The target is an HxlR family transcriptional regulator from Pseudomonadota.

Target sequence: MEMPLRPTVLPDCTGVGDVLSRIGDKWSVQIIVVLHDSAQRFNGVKRGVPGISQQMLTRTLRNLERDGLVDRTVRASKPPQVEYVLTPLGRSLAGPVRALAAWAIEHRAAICDSRTTFDASEDENAHR

Starting nanobody, numbered sequentially: QVQLVESGGGLVQAGGSLRLSCAASGFISLTLFSAWYRQAPGKEREWVAAINWDGSRTRYADSVKGRFTISRDNAKNTVYLQMNSLKPEDTAVYYCNVTVLAPGLRLKDYWGQGTQVTVSA

The predicted pose of the binder on its target:
Amino acid sequence: MEMPLRPTVLPDCTGVGDVLSRIGDKWSVQIIVVLHDSAQRFNGVKRGVPGISQQMLTRTLRNLERDGLVDRTVRASKPPQVEYVLTPLGRSLAGPVRALAAWAIEHRAAICDSRTTFDASEDENAHR
Amino acid sequence: QVQLVESGGGLVQAGGSLRLSCAASGFISLTLFSAWYRQAPGKEREWVAAINWDGSRTRYADSVKGRFTISRDNAKNTVYLQMNSLKPEDTAVYYCNVTVLAPGLRLKDYWGQGTQVTVSA
């Protein structure tokens, strides 16, 4: 007997919409992609996410850690170094991210065509 | 540093078979697609086959359907092209391509240096 696709009882600590907003924000997916390659120190992550400020990276990493997607670890080195790594839950987002990227690639021409048509219409309306 | 190394090319008589391998080493970002392309002398590079990251979807150029099979072994970071019923028209340098989602959410393509396949009549 197969288990239900949706659990019948869930903790009410967040809605599906909140999780989707986390994944859809400008920074979180980029951080996940950087950490998918390897564990990174703070400045390594910052270099891998163009345009992110130190304050925004700190906040975003804390949110990802709070959601159980990223762990902070301490490596035994001199001096000791903090690294960020994807948890198994964080790594499980690679599938959805790949699916969205593949969708975007498949439909890129159609989206570009639509934008061209829209932009031409906007220019014509602006001359009226 | 990402490197793709093709192997398995060579000289074969028409009707024969070859299996190409493309081994990836170094850091590989989040892979989206792997593909084989080929280029005959004096012609443009043409797409041959593609496979997605988990192997669940494959696509083939019409000229190779039914004769070539693309597959992957993710434990070995290797993509294969099994080429059966080879024809002189299949003579070309075969290139491995990997497309990844790189940091900054950019697509990045990696290419191998190619392996020669020659099919004699």

Every structure and binding outcome here comes from computation, and nothing has been measured.

## Variant 1

Q: Binder Phe33 rests against target Ala102 and Ile105, and binder Leu107 shares that isoleucine. Does binding survive Phe33→Asp and Leu107→Tyr intact?

A: Yes, predicted binding is about the same. Asp33 has no lasting contact, but Tyr107 holds target Ile105 and binder Leu101 gains target Ala101, perhaps compensating. The starting nanobody remains the parent sequence, the best design so far.

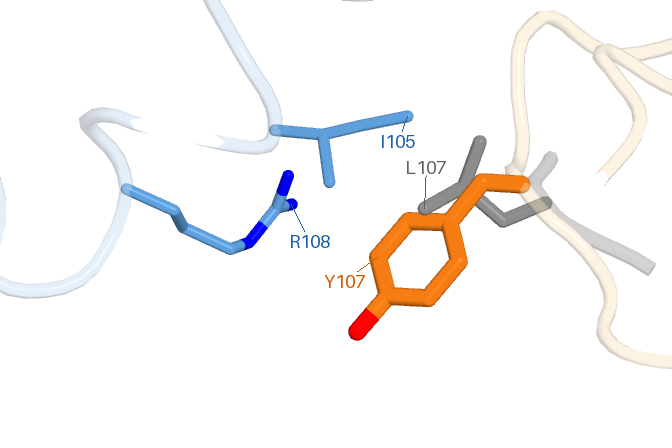
Leu107→Tyr is shown with the old side chain gray, the new one orange, and target Ile105 and Arg108 blue. In every panel, a dashed line is a polar contact in that particular model; only those that persist from model to model count as bonds in the text.

## Variant 2

Q: Binder Leu32 contacts target Arg98 and Ala101, while binder Ala102 grazes target Val33. Which binds more strongly, the parent sequence or Leu32→Asn with Ala102→Ile?

A: Neither; their predictions look equivalent, so the parent stays. Asn32 disengages and Ile102 brushes target Gln30. The binder shifts, and fresh contacts from its Leu30 and Phe33 may offset the losses.

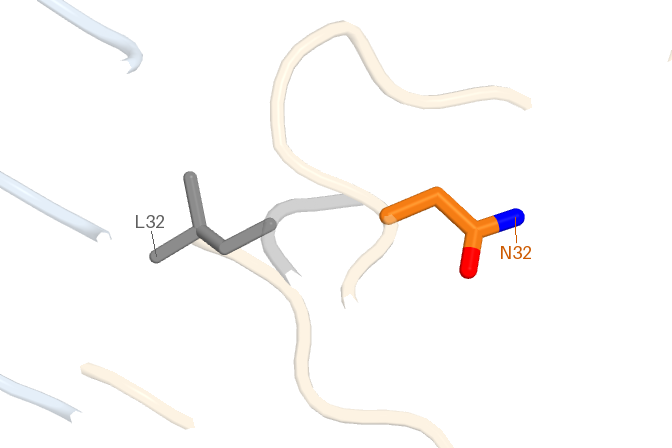
Leu32→Asn is overlaid in the new pose, with no target residue close enough to draw.

## Variant 3

Q: Binder Ser29 and the Thr31 backbone hydrogen-bond to target Asp37 and Arg98, respectively. Leu30 meets target His36, Ala94 and Arg98, and Phe33 meets target Ala102 and Ile105. Do Ser29→Ala, Leu30→His, Thr31→His and Phe33→His undermine binding?

A: No, the variant keeps pace in the prediction, without replacing the parent. Both hydrogen bonds vanish, but the pose moves, and a new bond from the binder's Leu101 backbone to target Gln30 may help compensate.

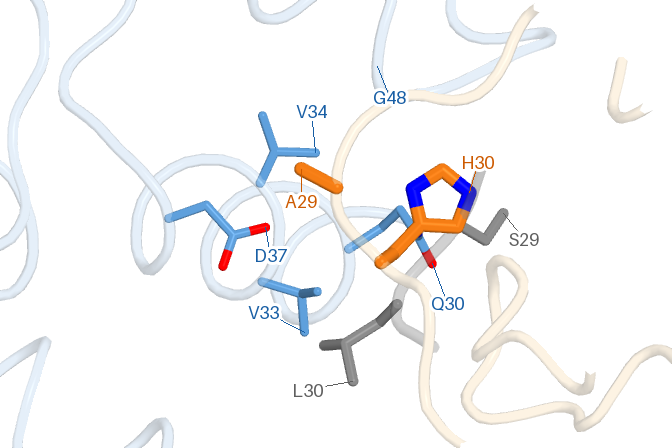
Leu30→His and Ser29→Ala are overlaid in the new pose near target Val33, Val34 and Asp37.

## Variant 4

Q: Binder Ile28 skims target Asp37, to which Ser29 hydrogen-bonds. Would Ile28→Met and Ser29→Lys be worth keeping?

A: Yes, predicted binding improves, and this becomes the parent sequence. Lys29 forms a salt bridge with target Asp37, while Met28 only brushes target His36 and Asp37. Pairing opposite charges plausibly helps here, though neither swap is tested alone.

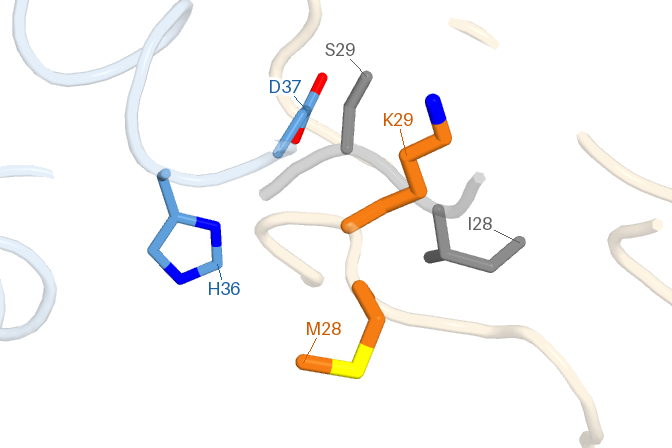
Ser29→Lys and Ile28→Met appear beside target His36 and Asp37.

## Variant 5

Q: Beside the binder's Lys29 salt bridge, Leu30 contacts target His36 and Arg98. In CDR3, Leu101 meets target Val33, and Leu105 covers target Val29, Gln30 and Val33. Does binding survive Lys29→Tyr, Leu30→Ile, Leu101→Tyr and Leu105→Trp?

A: No, it is predicted to weaken sharply. No reliable pose emerges, so crowding of the target's valines by the larger rings is only a guess.

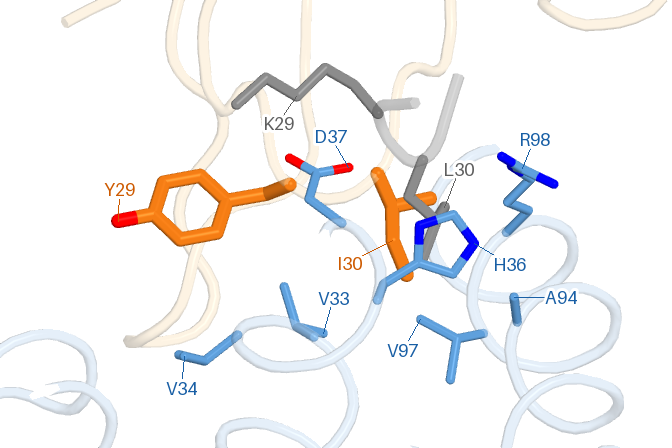
Leu30→Ile and Lys29→Tyr appear near target His36, Asp37 and Arg98.

## Variant 6

Q: Binder Lys29 pairs with target Asp37, Thr31 bonds to target Arg98, Leu101 meets target Val33, and Pro103 meets target Val34 and Gly48. How does a variant with Lys29→Arg, Thr31→Tyr, Leu101→Asp and Pro103→Met rank against the parent sequence?

A: The parent is expected to bind far more strongly. The variant cannot be placed with confidence; putting a charged aspartate at a hydrophobic contact is one possible cause.

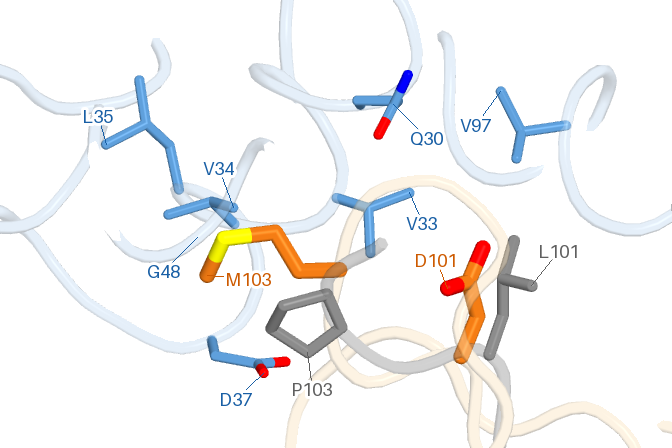
Pro103→Met and Leu101→Asp are overlaid on the parent's pose near target Val33, Val34 and Gly48.

## Variant 7

Q: Binder Lys29 holds target Asp37, Arg57 has no steady partner, and Pro103 and Gly104 engage target Gly48, the latter backbone to backbone. Do Lys29→Arg, Arg57→Leu, Pro103→Val and Gly104→Tyr undermine this arrangement?

A: Yes, modelled binding falls steeply, leaving no dependable pose. Proline and glycine often shape tight turns, so these replacements might distort CDR3, but no swap can be singled out.

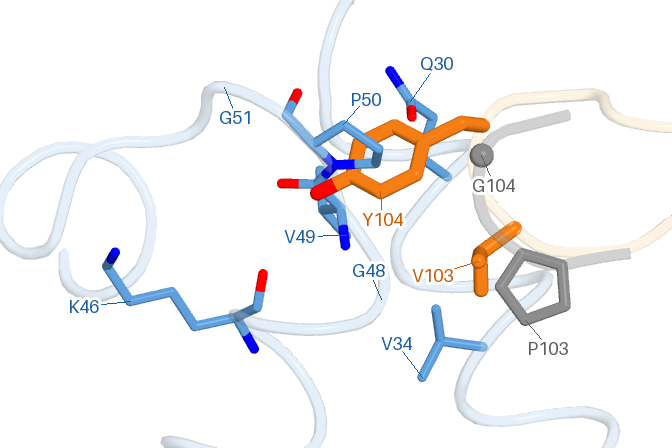
Gly104→Tyr and Pro103→Val are overlaid on the parent's pose near target Val34, Gly48 and Pro50.

## Variant 8

Q: Binder Leu101 leans on target Val33. If Leu101→Ala were adopted alone, would it be worth keeping?

A: No, predicted binding declines greatly, and the pose becomes uncertain. This isolates Leu101 as important, probably because it fills a hydrophobic space that alanine is too short to reach.

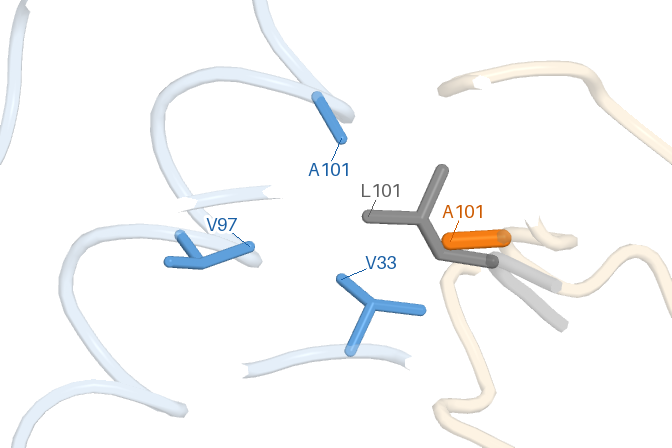
Leu101→Ala appears with target Val33, Val97 and Ala101.

## Variant 9

Q: Binder Lys29 pairs with target Asp37, and Trp53 in CDR2 lies against target Arg98 and Ala99. Does binding survive Lys29→Ser and Trp53→Phe intact?

A: No, it weakens in the prediction. Phe53 keeps both contacts and adds target Ala102, but Ser29 trades the salt bridge for a hydrogen bond, and Thr31 loses its bond to target Arg98. Those polar losses may explain the decline.

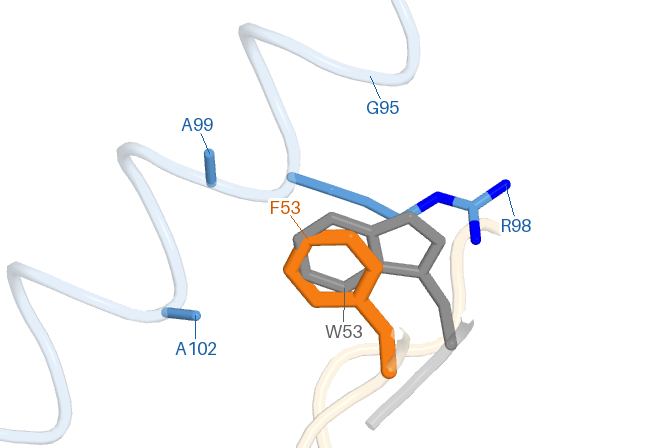
Trp53→Phe appears with target Gly95, Arg98, Ala99 and Ala102.

## Variant 10

Q: Binder Lys29 and Thr31 hold target Asp37 and Arg98, Leu105 covers target Val29, Gln30 and Val33, and Leu107 meets target Ile105. Which binds more strongly, the parent sequence or a variant with Lys29→Tyr, Thr31→Tyr, Leu105→Ala and Leu107→Ile?

A: The parent does, by a wide predicted margin. Shortening Leu105 could remove useful hydrophobic surface, but there is no trustworthy pose to check.

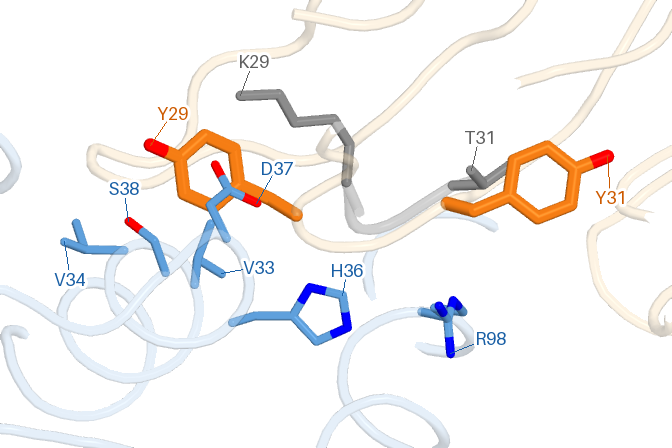
Lys29→Tyr and Thr31→Tyr are overlaid on the parent's pose near target His36, Asp37 and Arg98.

## Variant 11

Q: Binder Leu30 contacts target His36 and Arg98, and Trp53 contacts target Arg98 and Ala99. Binder Ala102 grazes target Val33, while Pro103 meets target Val34 and Gly48. Do Leu30→Asn, Trp53→Phe, Ala102→Gly and Pro103→Asn undermine what the parent does well?

A: No, they are predicted to build on it, and all are carried forward. Asn30 hydrogen-bonds to target His36 and the Val33 backbone. Phe53 and Gly102 preserve the old contacts, and Asn103 retains target Gly48. Binder Lys29 gives up its salt bridge, instead touching target His36 and bonding through its backbone to target Arg98. This polar network may drive the gain, though no swap is isolated.

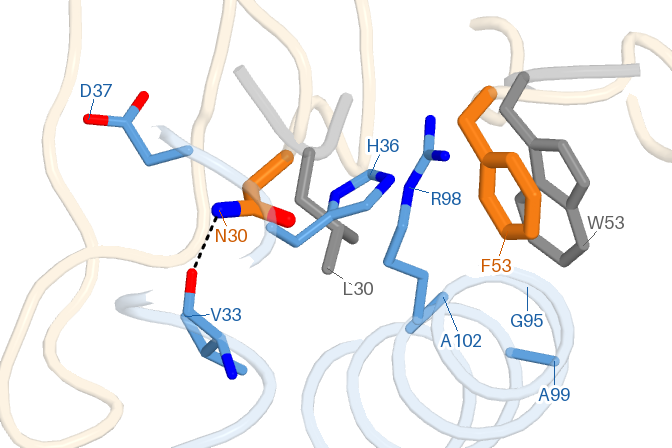
Leu30→Asn and Trp53→Phe appear with target Val33, His36, Arg98 and Ala99.

## Variant 12

Q: Binder Phe33 contacts target Ala102 and Ile105, and Leu101 contacts target Val33 and Ala101. Arg59 just reaches target Glu106, while Gly104 skims target Gln30, Gly48 and Pro50. Would Phe33→Tyr, Arg59→Lys, Leu101→Tyr and Gly104→Val be worth keeping?

A: No, computed binding drops heavily, with no convincing pose. Losing Leu101 is again a suspect, although the other swaps may contribute.

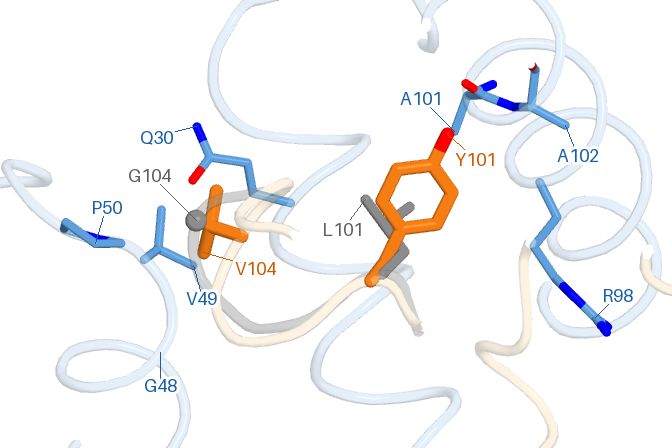
Leu101→Tyr and Gly104→Val are overlaid on the parent's pose near target Gln30, Gly48 and Ala101.

## Variant 13

Q: Binder Phe33 sits against a target helix at Ala102 and Ile105. Does binding survive Phe33→Trp intact?

A: Yes, and it is predicted to improve, giving a new parent sequence. Trp33 keeps both contacts, reaches target Glu106 and hydrogen-bonds to the target's Ala102 backbone. Binder Leu32 also gains target Ile105. Tryptophan likely helps through its broader ring and an NH donor that phenylalanine lacks.

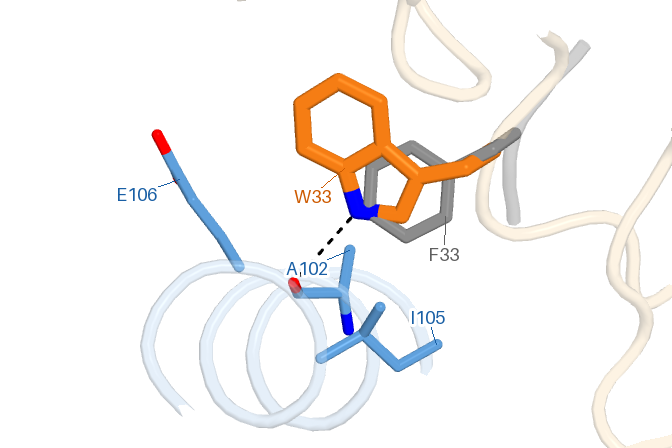
Phe33→Trp appears with target Ala102, Ile105 and Glu106.

## Variant 14

Q: Binder Phe27 and Asn52 lack steady contacts, Lys29 engages target His36 and Arg98, and Leu107 meets target Ile105. How does a variant with Phe27→His, Lys29→Ser, Asn52→Leu and Leu107→Pro rank against the parent sequence?

A: The variant appears stronger in the prediction and becomes the parent. His27 hydrogen-bonds to target Asp37, and the Ser29 backbone bonds to target His36 and Arg98. Leu52 brushes target Ala102, and Pro107 keeps target Ile105, which Trp33 releases. The added hydrogen bonds are a plausible cause, and with the salt bridge already gone, lysine may be dispensable.

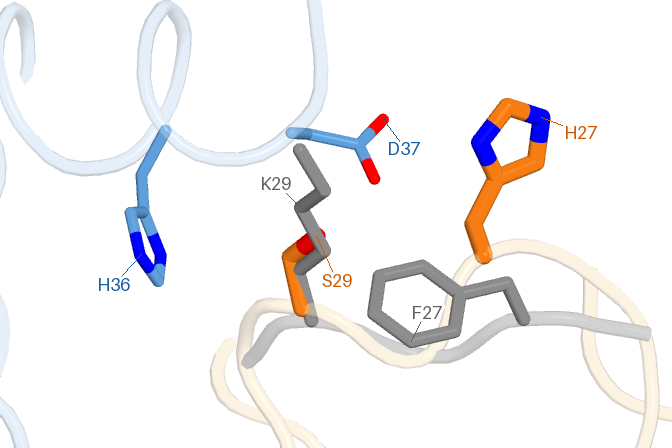
Lys29→Ser and Phe27→His appear beside target His36 and Asp37.

## Variant 15

Q: Binder Leu32 now nestles among target Arg98, Ala101, Ala102 and Ile105, and Phe53 covers target Arg98 and Ala99. Do Leu32→Gln and Phe53→Tyr undermine that fit?

A: Yes, predicted binding suffers badly. Gln32 retains only target Ile105, Tyr53 retains only target Arg98, and Ser29 lets go of target His36. In this pose, more polar side chains probably suit the alanine-rich surface poorly.

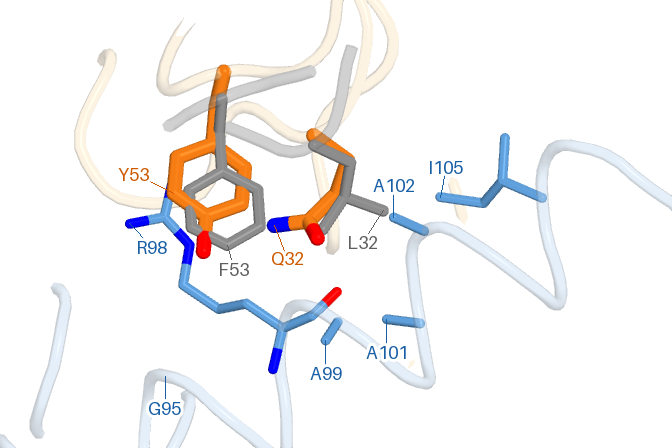
Leu32→Gln and Phe53→Tyr appear with target Arg98, Ala99, Ala101, Ala102 and Ile105.

## Variant 16

Q: Binder Leu101 spans target Val33 and Ala101, while Gly104 lightly touches target Gln30, Gly48 and Pro50. Would Leu101→Ile and Gly104→Ser be worth keeping?

A: No, modelled binding declines. Ile101 loses target Ala101, Ser104 no longer reaches target Gly48, and binder Asn103 exchanges that glycine for target Pro50. Isoleucine's different branching may fit less well, or serine may nudge the loop.

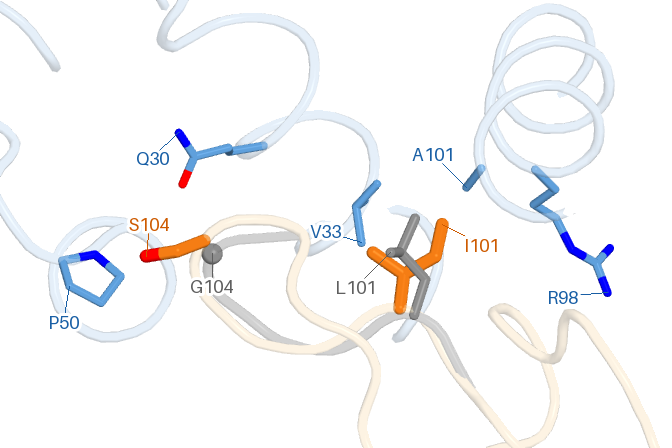
Leu101→Ile and Gly104→Ser appear with target Gln30, Val33, Pro50 and Ala101.

## Variant 17

Q: Binder Leu32 lies amid target Arg98, Ala101, Ala102 and Ile105. Does binding survive Leu32→Tyr intact?

A: No, it is expected to weaken greatly. Tyr32 keeps the same partners, but binder Asn30 loses its hydrogen bonds to target Val33 and His36. The bulkier ring seems to displace its CDR1 neighbors, at a cost that new contacts elsewhere do not repay.

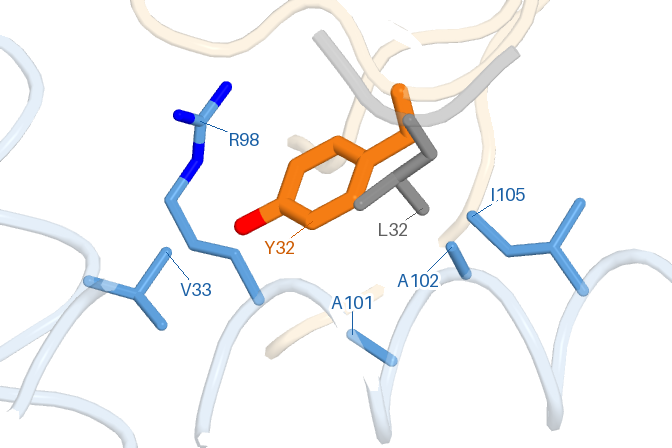
Leu32→Tyr appears with target Val33, Arg98, Ala101, Ala102 and Ile105.

## Variant 18

Q: Binder Ser29 touches target His36, and its backbone bonds to target His36 and Arg98. Which binds more strongly, Ser29→Tyr or the parent sequence?

A: Neither; they look equivalent in the prediction, so serine stays. Tyr29 keeps those interactions and adds contact with target Asp37. The position probably tolerates the change because its hydrogen bonds come from the backbone.

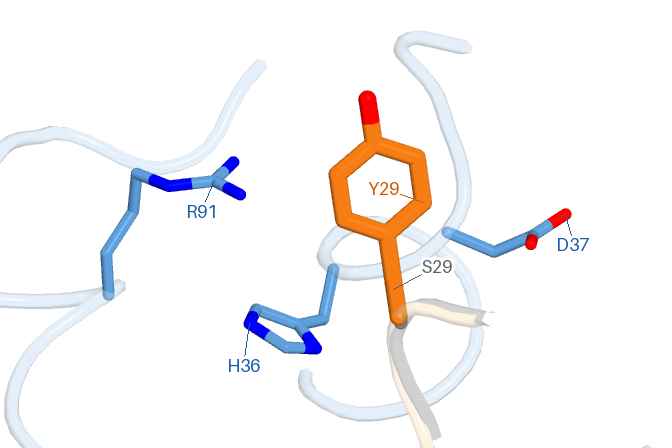
Ser29→Tyr appears with target His36, Asp37 and Arg91.

## What the target wants

Variant 14 is the best overall and is predicted to bind far better than the start. It carries Phe27→His, Ile28→Met, Leu30→Asn, Phe33→Trp, Asn52→Leu, Trp53→Phe, Ala102→Gly, Pro103→Asn and Leu107→Pro, with position 29 back at serine.

Final sequence: QVQLVESGGGLVQAGGSLRLSCAASGHMSNTLWSAWYRQAPGKEREWVAAILFDGSRTRYADSVKGRFTISRDNAKNTVYLQMNSLKPEDTAVYYCNVTVLGNGLRPKDYWGQGTQVTVSA

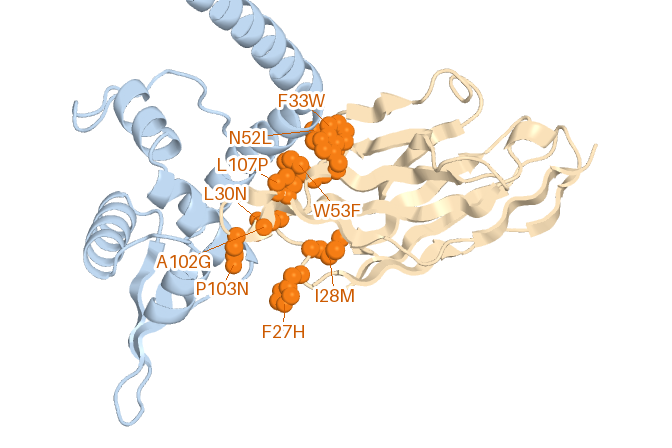
The final complex shows the target in pale blue and the binder in pale orange, with side chains that differ from the start as orange spheres.

The predictions favor a closely fitted hydrophobic center: leucine at binder positions 32 and 101, against target Val33 and the helix face from Arg98 to Ile105. Binder Phe53, Leu105 and Pro107 extend that packing, and tryptophan at 33 adds both surface and a hydrogen bond.

Around this center, they favor polar partners. Binder His27 and Asn30 bond to target Asp37 and His36, respectively, and the backbone at binder positions 29 and 31 holds target Arg98. In the final model, binder Arg57 and Arg59 also form salt bridges with target Glu106.

The predictions argue against shrinking binder Leu101 or putting a bulky ring at 32. Other replacements of Leu101, and those of Gly104 and Leu105, also fare poorly, though only tested alongside other swaps, so keeping these leucines and the glycine is the safer choice.